# Fitting a minibinder to an HD domain-containing protein

How do you grip a surface where oily side chains sit among charges and amides? Covering the hydrocarbon releases water, but any polar group buried along with it needs a new partner. That is the problem posed by our target, an HD domain-containing protein from Bacillota.

Here is the target: MNRIKKILHHKIYLDCLQKLKEFEKDREFCKHTLEHFIDVARIMYIMALENDDNIDKELIYAAGLLHDVGRVKEYENGTPHNIAGLDIIRKIMNDAGFYENEINQVLNAVENHRDENGGRDLLSKYLYEADKKSRNCFCCMAYDKCKWSEEEKNRSITK

And here is our starting binder, 65 residues long: GPLTEEERDELMRRLYPLLREMRRVRDEAEVQRIVAEIFAIADAVGPLAPFIKRYVRRVLEKRRQ

Backbone model:
Amino acid sequence: MNRIKKILHHKIYLDCLQKLKEFEKDREFCKHTLEHFIDVARIMYIMALENDDNIDKELIYAAGLLHDVGRVKEYENGTPHNIAGLDIIRKIMNDAGFYENEINQVLNAVENHRDENGGRDLLSKYLYEADKKSRNCFCCMAYDKCKWSEEEKNRSITK
Amino acid sequence: GPLTEEERDELMRRLYPLLREMRRVRDEAEVQRIVAEIFAIADAVGPLAPFIKRYVRRVLEKRRQ
Repeated sequence: MNRIKKILHHKIYLDCLQKLKEFEKDREFCKHTLEHFIDVARIMYIMALENDDNIDKELIYAAGLLHDVGRVKEYENGTPHNIAGLDIIRKIMNDAGFYENEINQVLNAVENHRDENGGRDLLSKYLYEADKKSRNCFCCMAYDKCKWSEEEKNRSITK
Repeated sequence: GPLTEEERDELMRRLYPLLREMRRVRDEAEVQRIVAEIFAIADAVGPLAPFIKRYVRRVLEKRRQ
């Protein structure tokens, strides 16, 4: 997992994590923390293993770890996070040694991760589903206030 | 030709305000001018152009609704 180590030590990524922590310091639930990003990545990898998919583990973890870095720009100036992070993701992944086709797969997955019909490829499908499955709705203090429907909420552990 | 990292970063800094304005402006002629500038910047940036253009097309489709 050498390329994942390079992402986790990348100055731009660490700056994004710090800024998210500051922007969200008063947020009560659904914080965008490193723990959340790792959880999304692990759920994606569990899905790949359960389906016998051969997607590279480092590619899955890169997608999970990087998918919300655009939220920094969204907090700063209102640009939607699924487009605002693409240049940052490309730079981090290039510096970490990912190939162009791998970078483009992550960019595609991130741009589409808010679209339930964005599952044209497995990485995009897994990112969308894992992000949804990562929410611990069954213990959330905002359960009744949440905009998600009862069907969307996770009332148990699913991965 | 290929851009330096600094040149690409400057183009991206110009791009984000235009993406926001495209969503807020109601006048169709002004939207078309903004979209044309976005596409020109996207073409100059190169590798991100397909992703930027797809985003713009999706936004324009939603405006019709």

The binder's first and third helices face a site that mixes the target's Ile83, Leu86 and Leu107 with its charged Asp87, Arg90 and Glu111. Every structure and outcome here comes from computation, with no affinity measured. Each variant is built on the best design so far, which we call the reference, and judged against it.

## 1. Met12Tyr + Leu19Phe

We look first at Met12Tyr + Leu19Phe, and the predicted call is much weaker binding. In the reference, these first-helix residues rest against the target's Asp87 and Ile83, respectively. With aromatic rings at both positions, the binder cannot be placed reliably. Crowding is plausible, though we cannot say which ring matters. We keep the starting design.

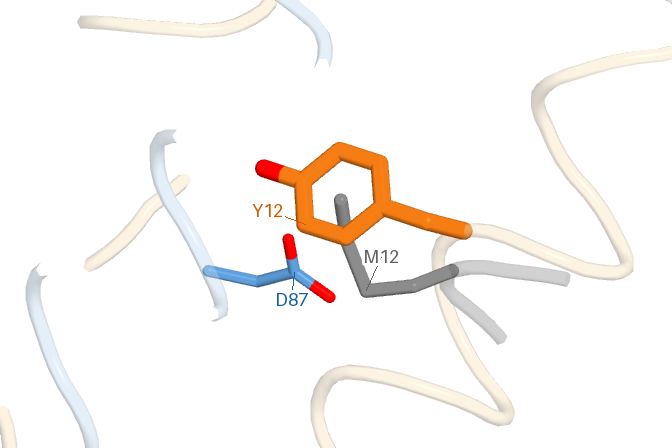
Met12Tyr is laid onto the earlier pose beside target Asp87, with the old side chain gray, the new one orange and the target blue. The close-ups each come from a single predicted structure, whose polar contacts are dashed; the text follows the consensus of the predictions, so the two can differ.

## 2. Val45Leu

In terms of predicted binding, Val45Leu is an improvement over the reference. This position lies in the binder's second helix, where neither side chain keeps contact with the target, so contacts do not explain the gain. Leucine favors helices more than valine does and may steady the fold. We carry it forward.

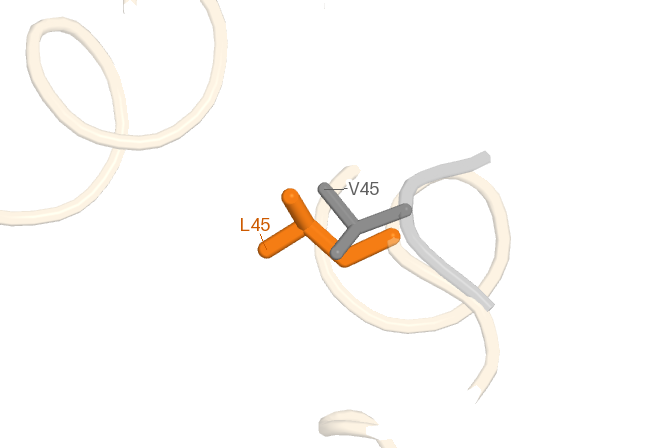
Val45Leu appears with no target residue near enough to draw.

## 3. Met12Tyr

Introduced alone into the reference, Met12Tyr produces a loss in predicted binding. Tyrosine lies against target Asp87 just as methionine does, and the binder's Tyr55 adds contact with target Pro80. Perhaps a flexible chain fits beside that aspartate better than a rigid ring. Methionine stays.

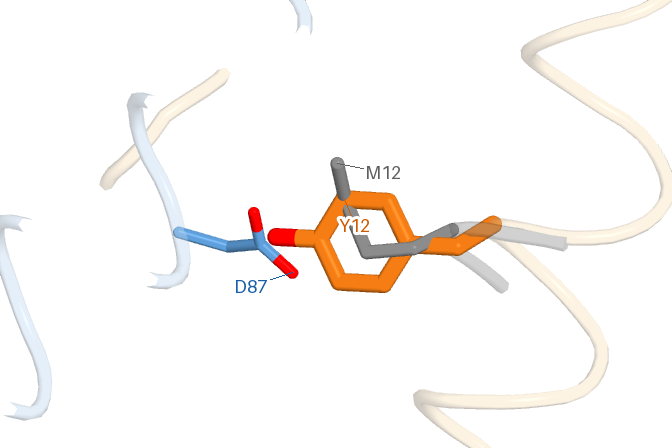
Met12Tyr is shown beside target Asp87.

## 4. Leu48Glu + Phe51Ala

As far as modelled binding goes, Leu48Glu + Phe51Ala is severely detrimental. On the binder's third helix, Leu48 ordinarily covers target Leu86 and Asp87, while Phe51 covers target Asn104, Leu107 and Asn108. The variant has no dependable bound arrangement, and we discard it. Putting an acid beside an acid could be responsible, as could removing a broad hydrophobic ring.

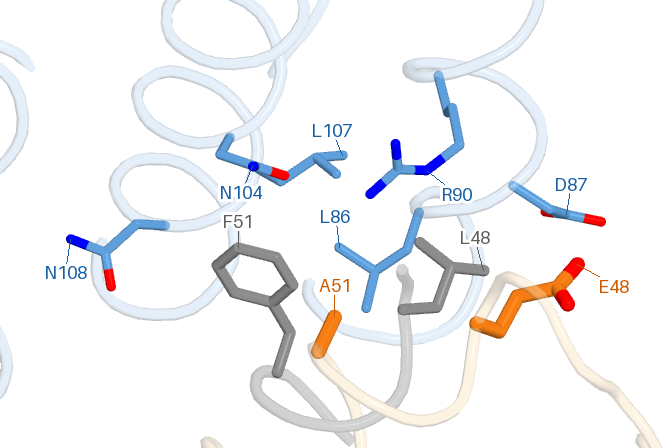
Leu48Glu + Phe51Ala is shown with target Leu86, Asp87, Arg90, Asn104, Leu107 and Asn108.

## 5. Glu7Gln

Now take Glu7Gln, which is predicted to do essentially nothing to binding. Neither the acid nor the amide at this first-helix position engages the target consistently. Elsewhere, binder Arg58 loses its hydrogen bond to target Asn112, apparently at little cost. The reference stands.

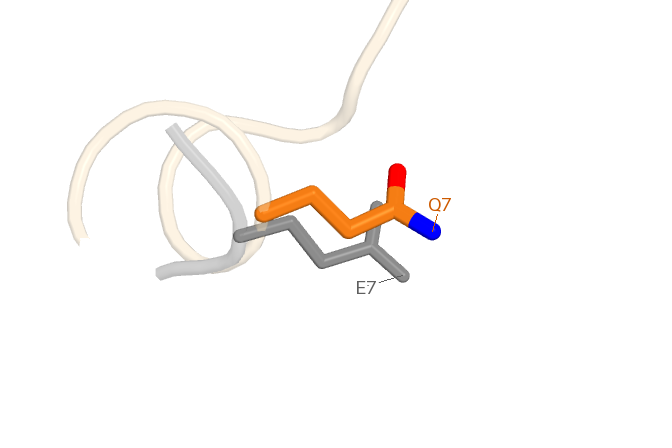
Glu7Gln is drawn without target residues, none being close enough.

## 6. Leu48Val + Arg54His

For computed binding, Leu48Val + Arg54His is a long step backward. The smaller valine still reaches target Leu86 and Asp87. Further along the third helix, arginine's hydrogen bond to target Asn108 and salt bridge to target Glu111 give way to a histidine hydrogen bond with Glu111.

Histidine is shorter and mostly uncharged, which may explain the loss, although valine could contribute. New links from binder Arg58 to the target's Glu111 backbone, and from binder Lys62 to target Asp115, do not rescue the variant.

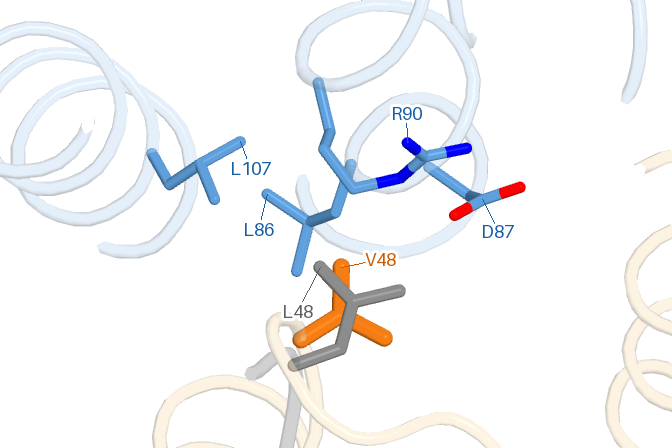
Leu48Val is shown among target Leu86, Asp87, Arg90 and Leu107.

## 7. Phe39Tyr + Phe51Tyr

Placed in the reference, Phe39Tyr + Phe51Tyr produces a loss in expected binding. Position 39, in the binder's second helix, has no lasting target contact either way. Binder Tyr51 preserves the ring's packing and adds hydrogen bonds to target Asn104, including its backbone. Those bonds may not repay the cost of taking a hydroxyl out of water, or Tyr39 may disturb the binder's fold. Neither change is kept.

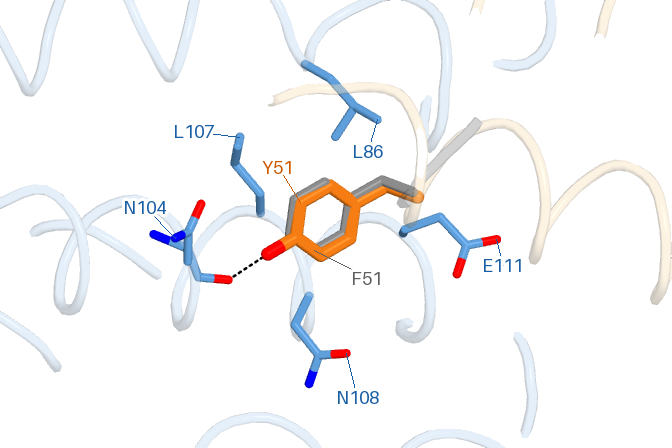
Phe51Tyr is shown with target Leu86, Asn104, Leu107, Asn108 and Glu111.

## 8. Arg54Pro

Where predicted binding is concerned, Arg54Pro is strongly detrimental. The hydrogen bond to target Asn108 and the salt bridge to target Glu111 disappear, and proline supplies nothing in return. It also lacks the backbone hydrogen that a helix uses, so it may distort the third helix too. We keep arginine.

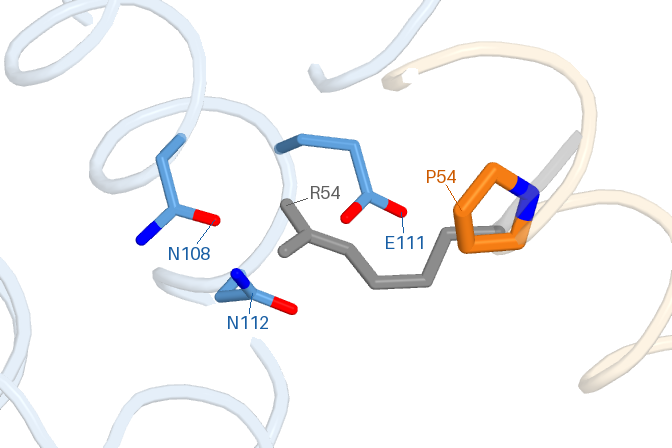
Arg54Pro is shown opposite target Asn108, Glu111 and Asn112.

## 9. Arg23Tyr + Tyr55Gln

We turn to Arg23Tyr + Tyr55Gln, and the prediction is reduced binding. Both positions keep their partners: target Pro80 for position 23 on the first helix, and target Ile83 and Glu111 for position 55 on the third. Glutamine probably covers isoleucine less well than a ring does, but neither change is isolated. Although some packing appears elsewhere, binder Arg20 stops resting on target Thr79, and binder Arg58 loses a salt bridge to target Glu111. We set the pair aside.

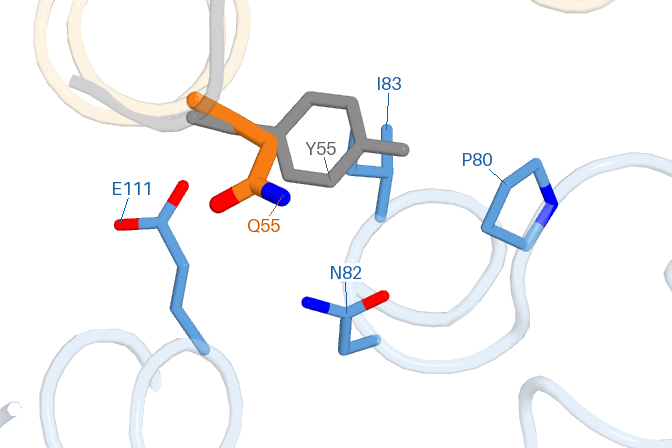
Tyr55Gln is shown with target Pro80, Asn82, Ile83 and Glu111.

## 10. Pro47Arg + Tyr55Asn

In modelled binding, Pro47Arg + Tyr55Asn is a major step backward. In the reference, the loop residue Pro47 leans on target Arg90, and Tyr55 spans target Ile83 and Glu111. The variant yields no trustworthy placement. We can suspect repulsion between arginines, lost aromatic coverage, or both, and we retain the reference.

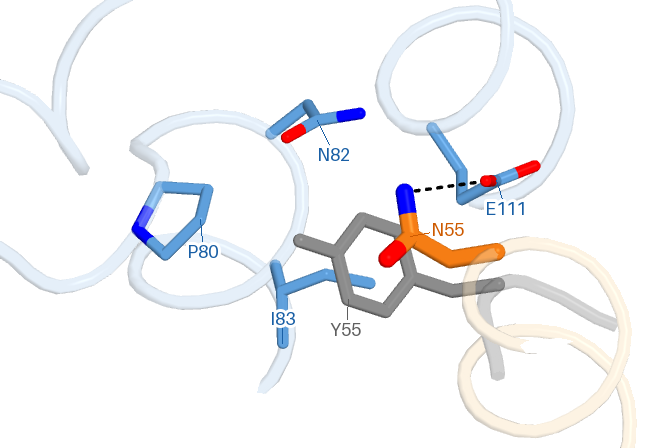
Tyr55Asn is shown near target Pro80, Asn82, Ile83 and Glu111.

## 11. Arg54Asp

Introduced into the reference, Arg54Asp produces a large loss in predicted binding. A long positive side chain that reaches target Asn108 and Glu111 becomes a short negative one, and the binder's position becomes uncertain. Together with the histidine and proline variants, this suggests that the site rewards arginine's reach and charge. Arginine stays.

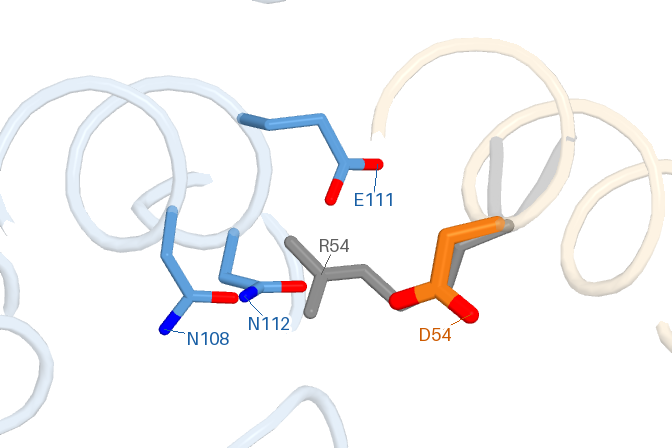
Arg54Asp is shown with target Asn108, Glu111 and Asn112.

## 12. Pro47Glu + Phe51Tyr

As far as computed binding goes, Pro47Glu + Phe51Tyr is about neutral. Glutamate keeps proline's contact with target Arg90 and adds a salt bridge to it. Tyrosine again hydrogen-bonds to target Asn104 and now touches target Glu111, while binder Arg58 loses its bond to target Asn112. The changes may offset each other, or both may matter little. The reference is unchanged.

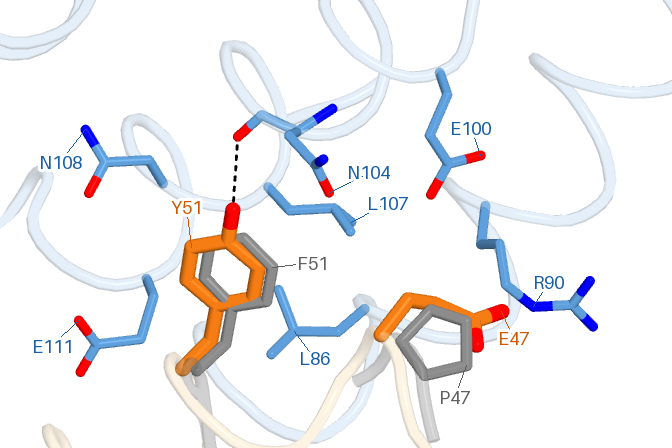
Pro47Glu + Phe51Tyr is shown with target residues including Arg90, Asn104, Leu107 and Glu111.

## 13. Arg23Phe + Leu48Phe

Consider Arg23Phe + Leu48Phe, where the predicted call is sharply reduced binding. The original arginine meets target Pro80, and the leucine meets target Leu86 and Asp87. With two phenylalanines, no convincing complex emerges. A ring may be too bulky for leucine's place, though the accompanying change prevents a firm conclusion. We keep neither.

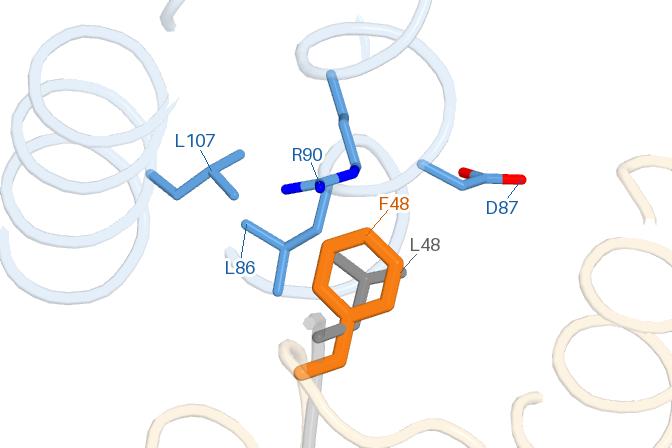
Leu48Phe is shown among target Leu86, Asp87, Arg90 and Leu107.

## 14. Arg13Glu + Arg58Asn

In terms of expected binding, Arg13Glu + Arg58Asn is an improvement over the reference. On the first helix, an arginine with no regular target partner becomes a glutamate that forms a salt bridge with target Lys73. On the third, asparagine gives up arginine's salt bridges to target Glu111 and Asp115 and its hydrogen bond to target Asn112.

Meanwhile, binder Leu48, Phe51 and Tyr55 gain interactions with target Arg90, Leu86 and Glu111, respectively. The new charge pair and this adjusted fit may outweigh what is lost. Both changes go forward.

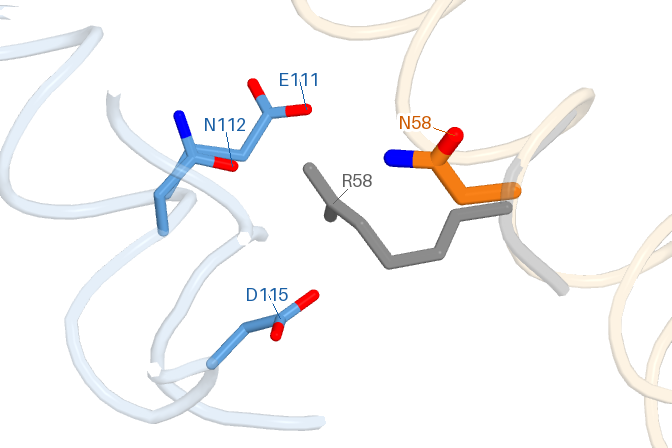
Arg58Asn is shown with target Glu111, Asn112 and Asp115.

## 15. Arg23Leu + Pro47Asp

Added to that reference, Arg23Leu + Pro47Asp produces a large gain in predicted binding. Leucine takes over arginine's contact with target Pro80, plausibly a better match for that nonpolar ring. In the binder's loop, aspartate only grazes target Arg90, where proline rests against it in the reference.

Elsewhere, binder Glu5 gains a salt bridge to target Arg90 and binder Arg8 settles against it despite their like charges, while binder Leu48 loses contact with target Leu86 and Arg90. These mixed shifts do not readily explain so large a gain. We carry both changes forward without dividing the credit.

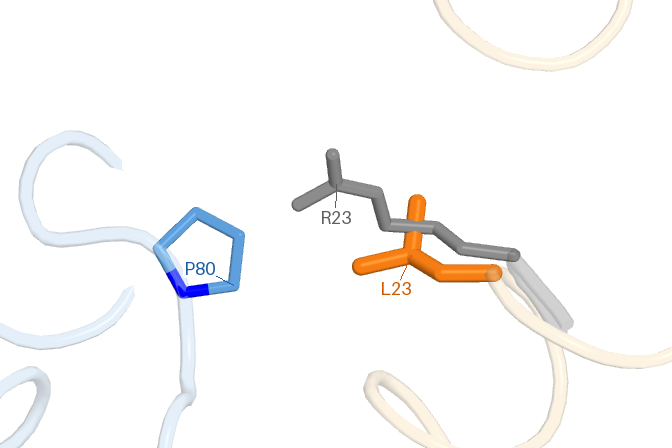
Arg23Leu is shown beside target Pro80.

## 16. Lys62Tyr

For modelled binding, Lys62Tyr is roughly neutral. This third-helix lysine only brushes target Asp115, and tyrosine finds no stable partner, so there seems to be little at stake. We keep lysine.

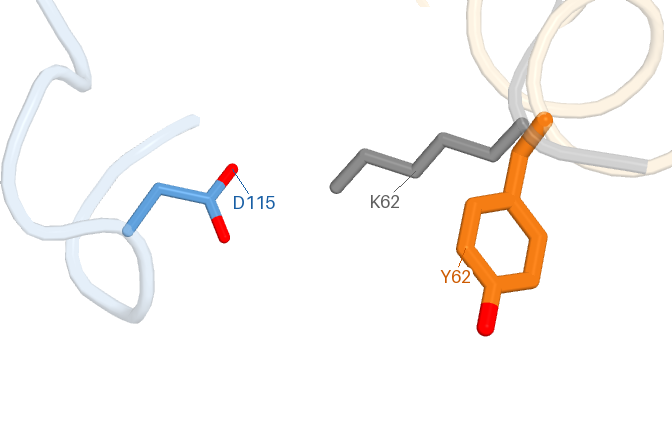
Lys62Tyr is shown with target Asp115.

## 17. Arg8Trp + Glu13Trp

We look now at Arg8Trp + Glu13Trp, and the prediction is greatly reduced binding. At binder position 8, tryptophan lies against target Asp87 and Arg90, removing a like-charge encounter with Arg90 but sacrificing the salt bridge to Asp87. At position 13, it loses the bridge to target Lys73 and finds no replacement. Target Arg90 also trades its bridge with binder Glu5 for one with binder Asp47. Losing the first helix's charge pairs is a likely cause, and we keep neither change.

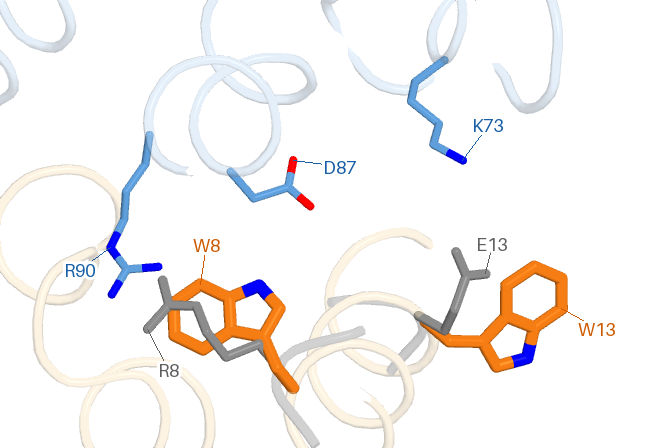
Arg8Trp + Glu13Trp is shown with target Lys73, Asp87 and Arg90.

## What this target asks of a binder

The best design carries Val45Leu + Arg13Glu + Arg58Asn + Arg23Leu + Pro47Asp. Its interface is modelled with confidence, and it is predicted to bind far better than the start.

Here is its sequence: GPLTEEERDELMERLYPLLREMLRVRDEAEVQRIVAEIFAIADALGDLAPFIKRYVRNVLEKRRQ

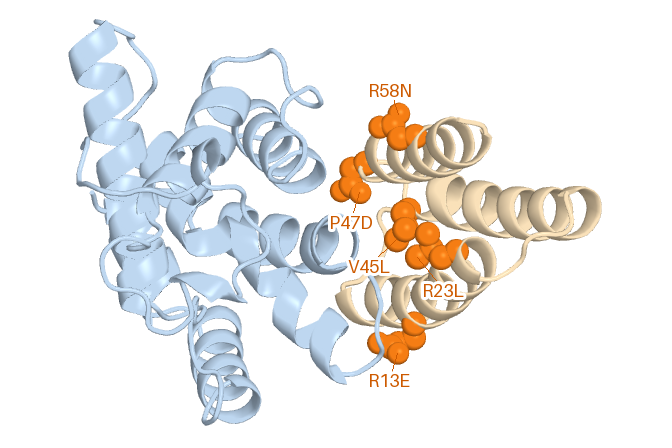
The whole final complex shows the target in pale blue and the binder in pale orange, with side chains that differ from the start as orange spheres.

So what do the predictions favor? They favor hydrophobic side chains of suitable size across the center. Binder Leu19 and Tyr55 cover target Ile83, binder Phe51 covers target Leu86 and Leu107, and binder Leu23 meets target Pro80. Binder Met12 and Leu48 lie against target Asp87. Every variant replacing the binder's Leu48 or Tyr55 fares worse, although always alongside another change.

Around that center, they favor matched polar partners. The clearest case is binder Arg54, reaching target Asn108 and Glu111. The binder's Glu5, Arg8 and Glu13 pair with the target's Arg90, Asp87 and Lys73, respectively. Binder Tyr16 hydrogen-bonds to the target's Ala84 backbone, and binder Arg20 to target Asn77 and Thr79, though no variant tests either. Away from the interface, leucine is preferred to valine at binder position 45.

The predictions discourage replacing the binder's Arg54, putting tyrosine at its position 12, or trading its first-helix salt bridges for bulky rings. They also caution against judging a design by added contacts alone, since a variant can gain hydrogen bonds and still fall behind.